# Designing a minibinder for a chemotaxis protein

A lone phenylalanine is the only aromatic residue in this helical site, where aliphatic side chains lie among polar and charged ones. The target is a methyl-accepting chemotaxis protein from Gammaproteobacteria, possibly just one domain of it, and the binder has 76 residues.

Target: MSSSVAEITSTMEELSASSTQIADHSQSVVDVANLTLDSSKKGAQAMQQLLQRMSEIQQDNARSLTEIMELGAKSKQISKVMDLINTLADQTKLIAFNAALEASSAGDSGKRFSVVASEIRRLADSVTDSTQEIEERIQEIQDSISRLVITSEKGSGSIQSGMDVSAITADDLNALVQAATKTSNAAQQISLSTKQQKTASSQVVIALRDIANASTHNAQSVRSITEISEEMVGMSAELNQLVQEFRTDNNDDNFSDRQDQ

Starting binder: SGKSLKEIKKELKEIMEKLSGQLQAMPVMQALLAVMMSGGDPDAENALIAELQKMADETDNPNLKDILERVVDVFQ

This is the structural model for those sequences.
């Protein structure tokens, strides 16, 4: 009995210590859950700001594309002007050549006009040569404009992809807020349950003390009963011996000669 | 690889300045052709040569000035 009471008492003390430790751990879980909740809320706010920034970048990209298209149109206008200049230079050169050819058969007047025709040709060739250089530069610009359009379209796609990921991330962070709240509530319930467990353990120890006290009293009572029983056996034996002596004496009135028998 | 939008704007401005210079040559070619088409009329030639001298005096382009003055010299 005493060994069992000591063993259970020791177990209840260990359970009480374990309950205290669990309650402390539960508070730590609440603290972590609150940090998770705060961090998740801040993260969701950051994602909303990122979405707004990406929308602004998309708008800026659209304006840039409009400007690029306007430069493309201007580049085409320059090409048309260059074509006109080449046509006029070629026409003027041909007219001057034909006029000089006729003038060469006209003597001294033809010599003067031949100089003028030579100067017209020289100037027209210079214009044509310079125009070809400009045409090459315009082609390079048109190629650059084409690449800028492609880059702008690729940029728009990348922005949209980033916006999609940001929206999903914001949803996930809001789910984390809900999970953290549930975790905190569960930890608080665990803390409450362990406090109740500690109280129950203390009550068991009190009951065991009462059992030990009652067992001690029972052991004393059993010892007292044993002593009284031994006294009763002894008294019974004495009584029995006395009864035997009365039988012998009465028989001695009639049996004295025989016993010694 | 790619030119920036600002670089393209600058390059187009340079091209337009060069094109403006080319356009200056058109009136000179027309004036020279008008001299050729005057066909030996001394009064028309003199008026046209005076116009060529005026163009030579007004132009900032040394090549056009040289051309104009050489033609004026031949007719004087």
């Amino acid at each position: 009995m005493s060994s069992s009471v000591a063993e259970i008492t020791s177990t209840m003390e260990e359970l009480s210590a374990s309950s205290t430790q669990i309650a402390d751990h539960s508070q730590s879980v609440v603290d972590v859950a609150n940090l998770t909740l705060d961090s998740s809320k801040k993260g969701a706010q950051a994602m909303q700001q990122l979405l707004q920034r990406m929308s602004e970048i998309q708008q800026d990209n659209a304006r840039s594309l409009t400007e690029i298209m306007e430069l493309g149109a201007k580049s085409k206008q320059i090409s048309k002007v260059m074509d006109l200049i080449n046509t006029l230079a070629d026409q003027t050169k041909l007219i001057a050549f034909n006029a000089a050819l006729e003038a060469s058969s006209a003597g001294d007047s033809g010599k003067r006009f031949s100089v003028v025709a030579s100067e017209i040709r020289r100037l027209a060739d210079s214009v044509t040569d310079s125009t070809q250089e400009i045409e090459e530069r315009i082609q390079e610009i048109q190629d650059s404009i084409s690449r800028l359009v492609i880059t702008s379209e690729k940029g728009s796609g990348s922005i949209q992809s980033g916006m999609d990921v940001s929206a999903i991330t914001a949803d996930d962070l809001n789910a984390l807020v809900q999970a953290a709240t549930k975790t905190s509530n569960a930890a608080q319930q665990i803390s409450l349950s362990t406090k109740q467990q500690k109280t129950a353990s203390s009550q068991v120890v009190i009951a065991l003390r009462d059992i030990a006290n009652a067992s001690t009293h029972n052991a004393q009572s059993v010892r007292s009963i044993t002593e009284i029983s031994e006294e009763m056996v002894g008294m019974s034996a004495e009584l029995n011996q006395l009864v035997q002596e009365f039988r012998t004496d009465n028989n001695d009135d009639n049996f004295s000669d025989r016993q010694d028998q | 690889s790619g030119k920036s939008l600002k670089e393209i704007k600058k390059e187009l401005k340079e091209i337009m300045e060069k094109l403006s210079g080319q356009l200056q040559a058109m009136p000179v070619m027309q004036a020279l052709l008008a001299v050729m088409m005057s066909g030996g009329d001394p009064d028309a030639e003199n008026a046209l040569i005076a116009e060529l001298q005026k163009m030579a005096d007004e132009t900032d382009n040394p090549n056009l000035k040289d051309i104009l003055e050489r033609v004026v010299d031949v007719f004087q």

All structures and binding effects here are computed, not measured. Each variant makes one substitution in the reference, the best binder so far.

## 1. Position 8

Would I to Q at position 8 help or hurt? In the binder's first helix, I8 touches target S144.

Result: It hurts predicted binding badly. The variant cannot be placed reliably, and the old contact alone does not explain why.

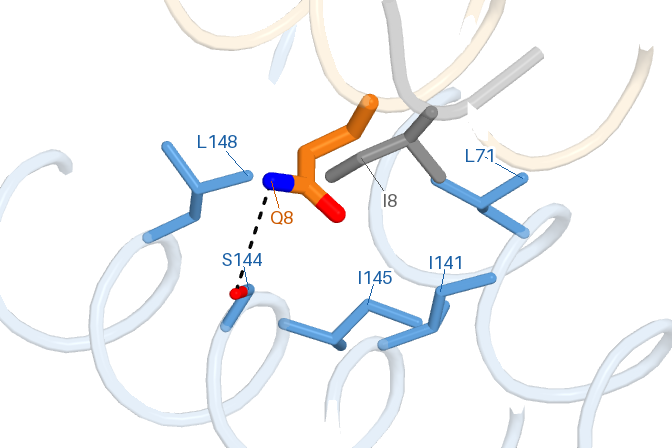
I to Q at position 8 near target I141 and S144, with the old side chain gray, the new one orange and target residues blue. These views use one predicted model apiece and draw its polar contacts as dashes; only those that persist from model to model count as bonds in the text.

## 2. Position 36

Does M to D at position 36 compromise binding? This first-helix methionine contacts target A96, A99, A100, F113, V116 and A117.

Result: Yes, severely, in the prediction. No dependable pose emerges, probably because aspartate brings charge to a nonpolar patch.

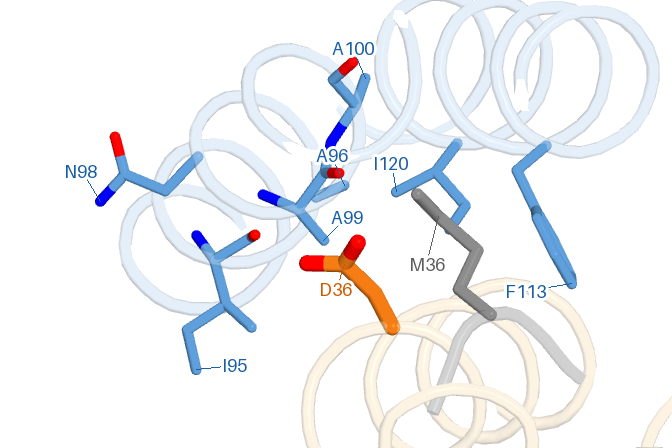
M to D at position 36, laid onto the earlier pose, near target A99 and F113.

## 3. Position 36

Which way does binding move with M to Y at position 36? The methionine lies against target F113, V116 and several alanines.

Result: Downward: predicted binding deteriorates. The pose is uncertain, but the patch may suit a flexible, nonpolar chain better than a rigid ring or a charge.

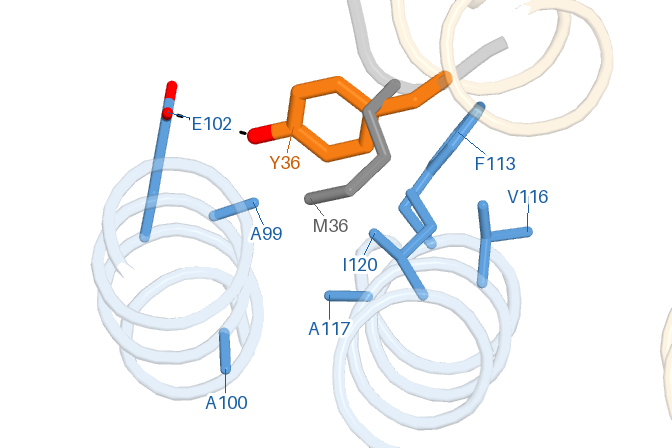
M to Y at position 36 near target A99, F113 and V116.

## 4. Position 33

Would L to K at position 33 help or hurt? First-helix L33 meets target I95, A96 and I120.

Result: It hurts modelled binding greatly. No trustworthy placement appears, plausibly because burying lysine's charge is costly.

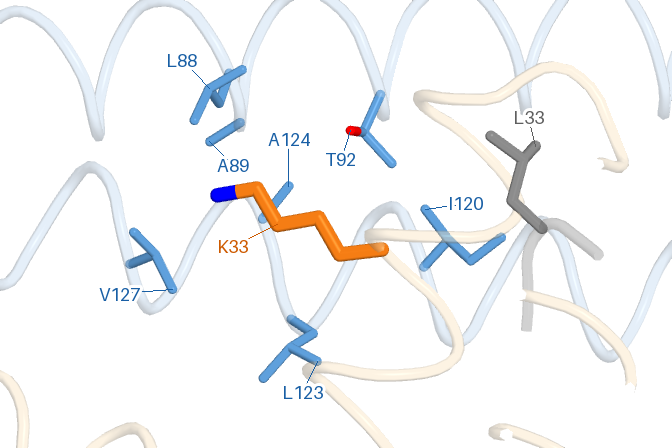
L to K at position 33, laid onto the earlier pose, near target T92 and I120.

## 5. Position 15

Does I to A at position 15 compromise binding? First-helix I15 rests against target I134, R137 and I138.

Result: Yes, predicted binding falls sharply. The complex is unresolved, and alanine is probably too small to supply the same nonpolar contact.

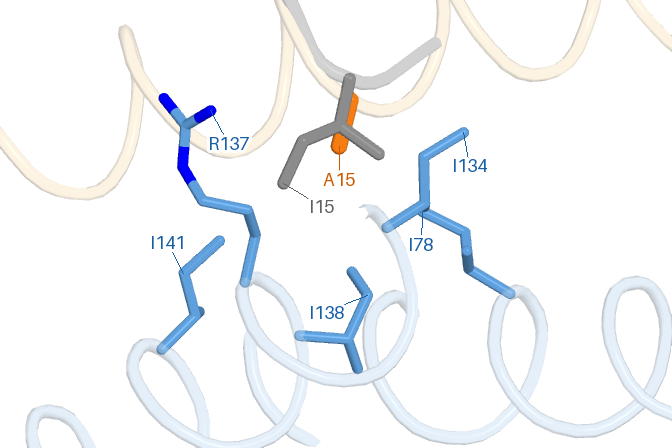
I to A at position 15 near target I134, R137 and I138.

## 6. Position 15

Which way does binding move with I to Q at position 15? The isoleucine contacts target I134, R137 and I138.

Result: Steeply downward, by prediction. Again no reliable pose forms. Glutamine offers bulk but is polar, so this position seems to need both size and hydrophobicity.

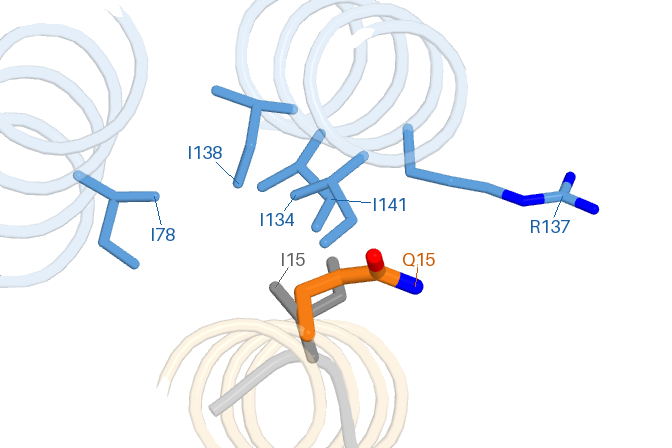
I to Q at position 15 near target I134, R137 and I138.

## 7. Position 9

Would K to M at position 9 help or hurt? First-helix K9 touches target L71 and forms a salt bridge with target E67.

Result: It helps predicted binding greatly, and this variant becomes the reference. The pose shifts: binder M9 and L5 now meet target I141, binder I8 reaches target R137, and L5 leaves target E67 and I68. Losing the charge may let the helix settle against a nonpolar surface, outweighing the salt bridge.

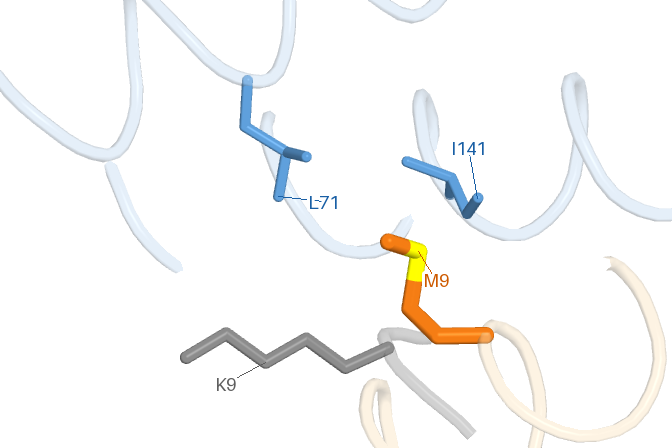
K to M at position 9 near target L71 and I141, with the old binder laid onto the new pose.

## 8. Position 33

Does L to Q at position 33 compromise binding? In the shifted pose, L33 touches target A99, V116 and I120.

Result: Yes, the predicted loss is large. The binder's placement becomes uncertain, suggesting that even an uncharged polar group fits poorly here.

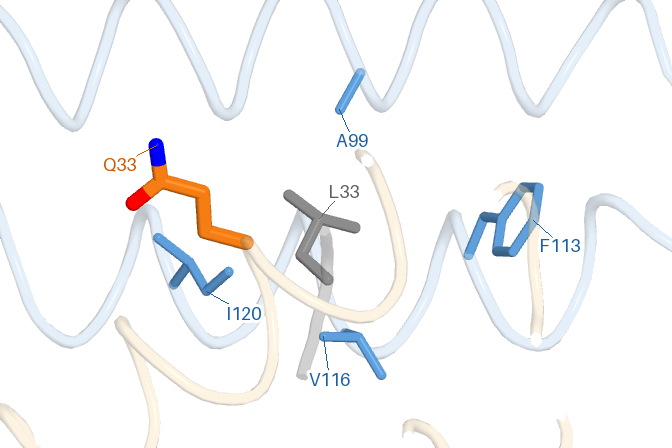
L to Q at position 33, laid onto the earlier pose, near target A99, V116 and I120.

## 9. Position 23

Which way does binding move with L to M at position 23? First-helix L23 contacts target I85.

Result: Far downward in the model. No credible pose is found. Both residues are nonpolar, so leucine's branched shape may matter, though the contacts do not establish this.

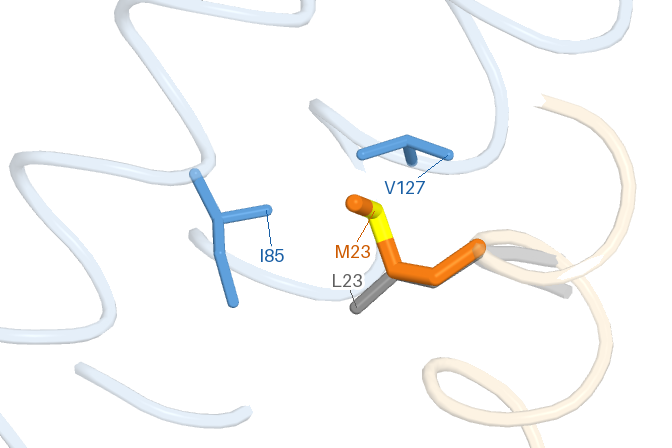
L to M at position 23 near target I85 and V127.

## 10. Position 70

Would R to Q at position 70 help or hurt? In the binder's third helix, R70 forms a salt bridge with target E119 while lying near like-charged target R122.

Result: It hurts predicted binding considerably. The pose is no longer dependable, so the attraction to E119 may outweigh any repulsion from R122.

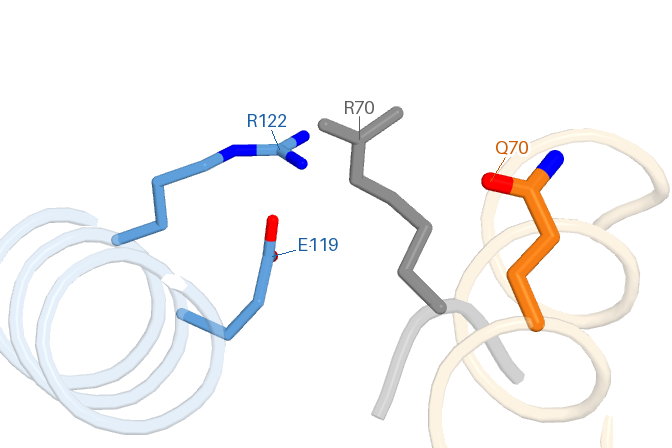
R to Q at position 70, laid onto the earlier pose, near target E119 and R122.

## 11. Position 12

Does L to F at position 12 compromise binding? First-helix L12 sits against target I134 and R137.

Result: Yes, binding is predicted to weaken. The ring keeps both neighbours and adds target I78 and I138, but binder E11 stops nestling against R137. The extra bulk may disturb the fit nearby.

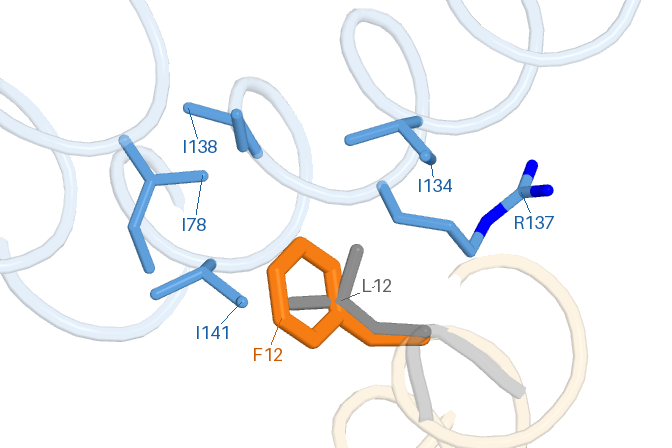
L to F at position 12 near target I78, I134, R137 and I138.

## 12. Position 30

Which way does binding move with Q to L at position 30? First-helix Q30 hydrogen-bonds to target T92.

Result: Upward: predicted binding improves, making this the reference. Leucine touches target T92 and I120, while binder N63 gains a hydrogen bond to target R122 and binder V71 meets target V116. Extending the nonpolar face probably repays the lost hydrogen bond.

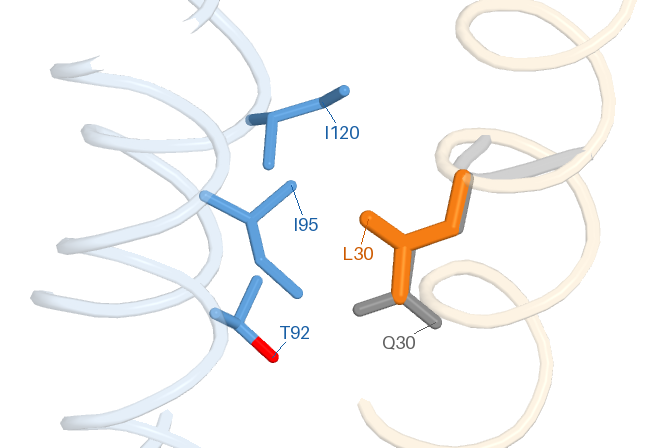
Q to L at position 30 near target T92, I95 and I120.

## 13. Position 16

Would M to S at position 16 help or hurt? First-helix M16 contacts target I134.

Result: Neither, really, in the prediction, so the reference stays. Serine only grazes I134, and binder L5 and M9 lose target I141. These contacts may contribute little in this pose.

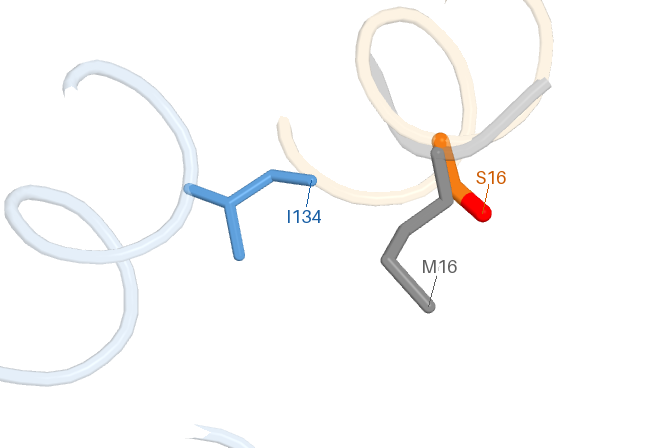
M to S at position 16 near target I134.

## 14. Position 74

Does V to A at position 74 compromise binding? Third-helix V74 touches target R112 and V115.

Result: No, predicted binding roughly matches the reference, which is kept. Alanine still reaches V115 and makes a backbone hydrogen bond to R112, perhaps offsetting its smaller size.

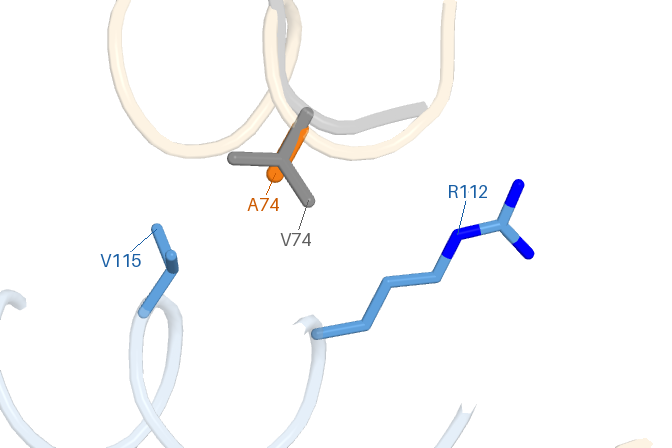
V to A at position 74 near target R112 and V115.

## 15. Position 8

Which way does binding move with I to F at position 8? I8 now lies against target R137, E140 and I141.

Result: Downward: modelled binding deteriorates. The ring trades R137 for target S144. Binder L5 gains target L71, but binder M9 loses I141 and L12 loses R137. Given the glutamine result too, a compact nonpolar side chain seems preferable.

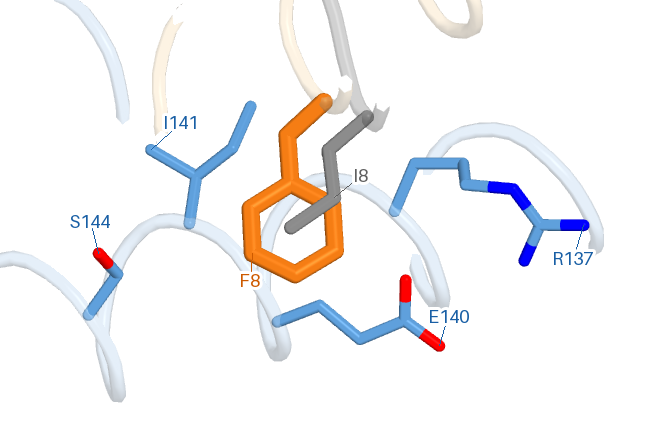
I to F at position 8 near target R137, E140, I141 and S144.

## 16. Position 33

Would L to I at position 33 help or hurt? L33 now contacts target A99, F113, V116 and I120.

Result: Neither, by prediction, and leucine stays. Isoleucine keeps these neighbours and adds target A117, while binder L30 moves from target T92 to I95. Unlike lysine and glutamine, it preserves the hydrophobicity this position appears to need.

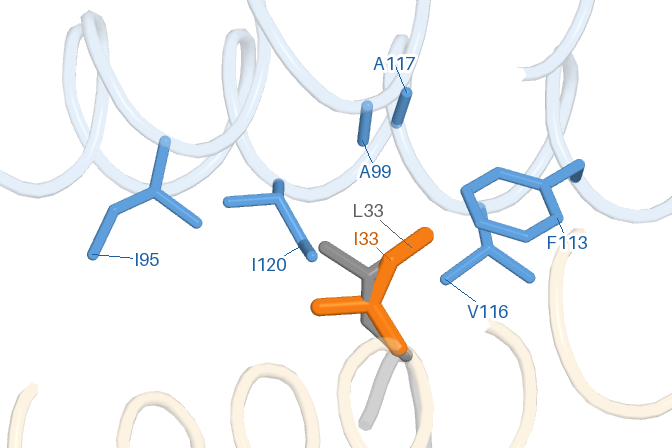
L to I at position 33 near target A99, F113, V116 and I120.

## 17. Position 75

Does F to T at position 75 compromise binding? Third-helix F75 leans on target R112 and V116.

Result: No, computed binding is about level, and the reference stands. Threonine scarcely reaches either residue, suggesting that the ring adds little at this edge.

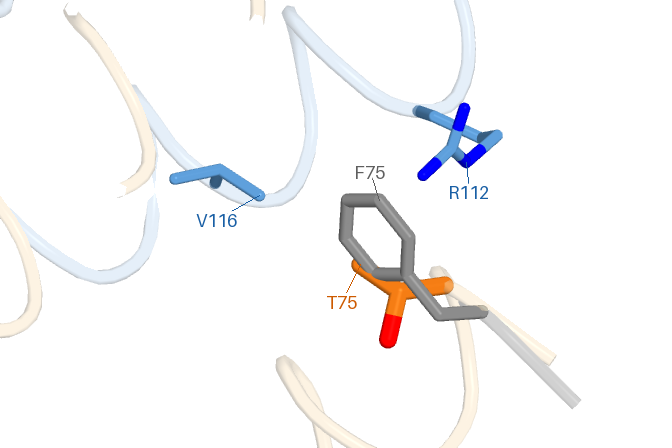
F to T at position 75 near target R112 and V116.

## What this target wants

The best design carries K to M at position 9 and Q to L at position 30. Its modelled interface is confident, and its predicted binding is far better than the starting binder's.

Final binder: SGKSLKEIMKELKEIMEKLSGQLQAMPVMLALLAVMMSGGDPDAENALIAELQKMADETDNPNLKDILERVVDVFQ

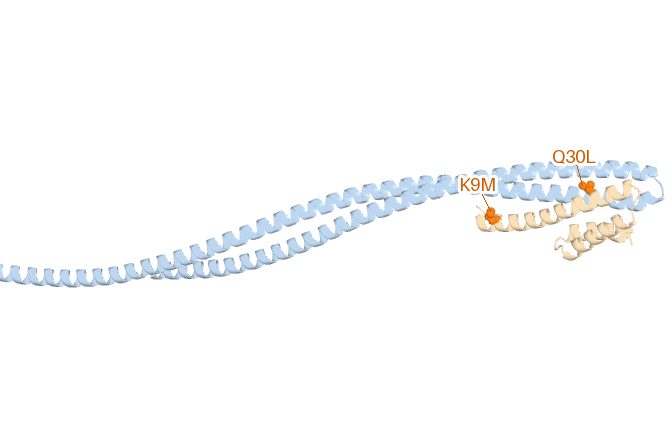
The final complex, with the target pale blue, the binder pale orange and the changed side chains as orange spheres.

The predictions favor a long nonpolar face on the binder's first helix. At one end, I8, M9, L12 and I15 cover the target surface around I134, R137 and I141. In the middle, L23 meets target I85 and V127. Farther along, L30, L33 and M36 cover target T92, A99, F113, V116 and I120, with isoleucine also acceptable at position 33. On the third helix, they favor keeping arginine at position 70, beside target E119. Binder positions 16, 74 and 75 each tolerate a smaller side chain.

The predictions argue against polar or charged residues at binder positions 8, 15, 33 and 36, aromatic rings at 8, 12 and 36, alanine at 15 and methionine at 23. At positions 9 and 30, they favor nonpolar contact even at the cost of a salt bridge or hydrogen bond.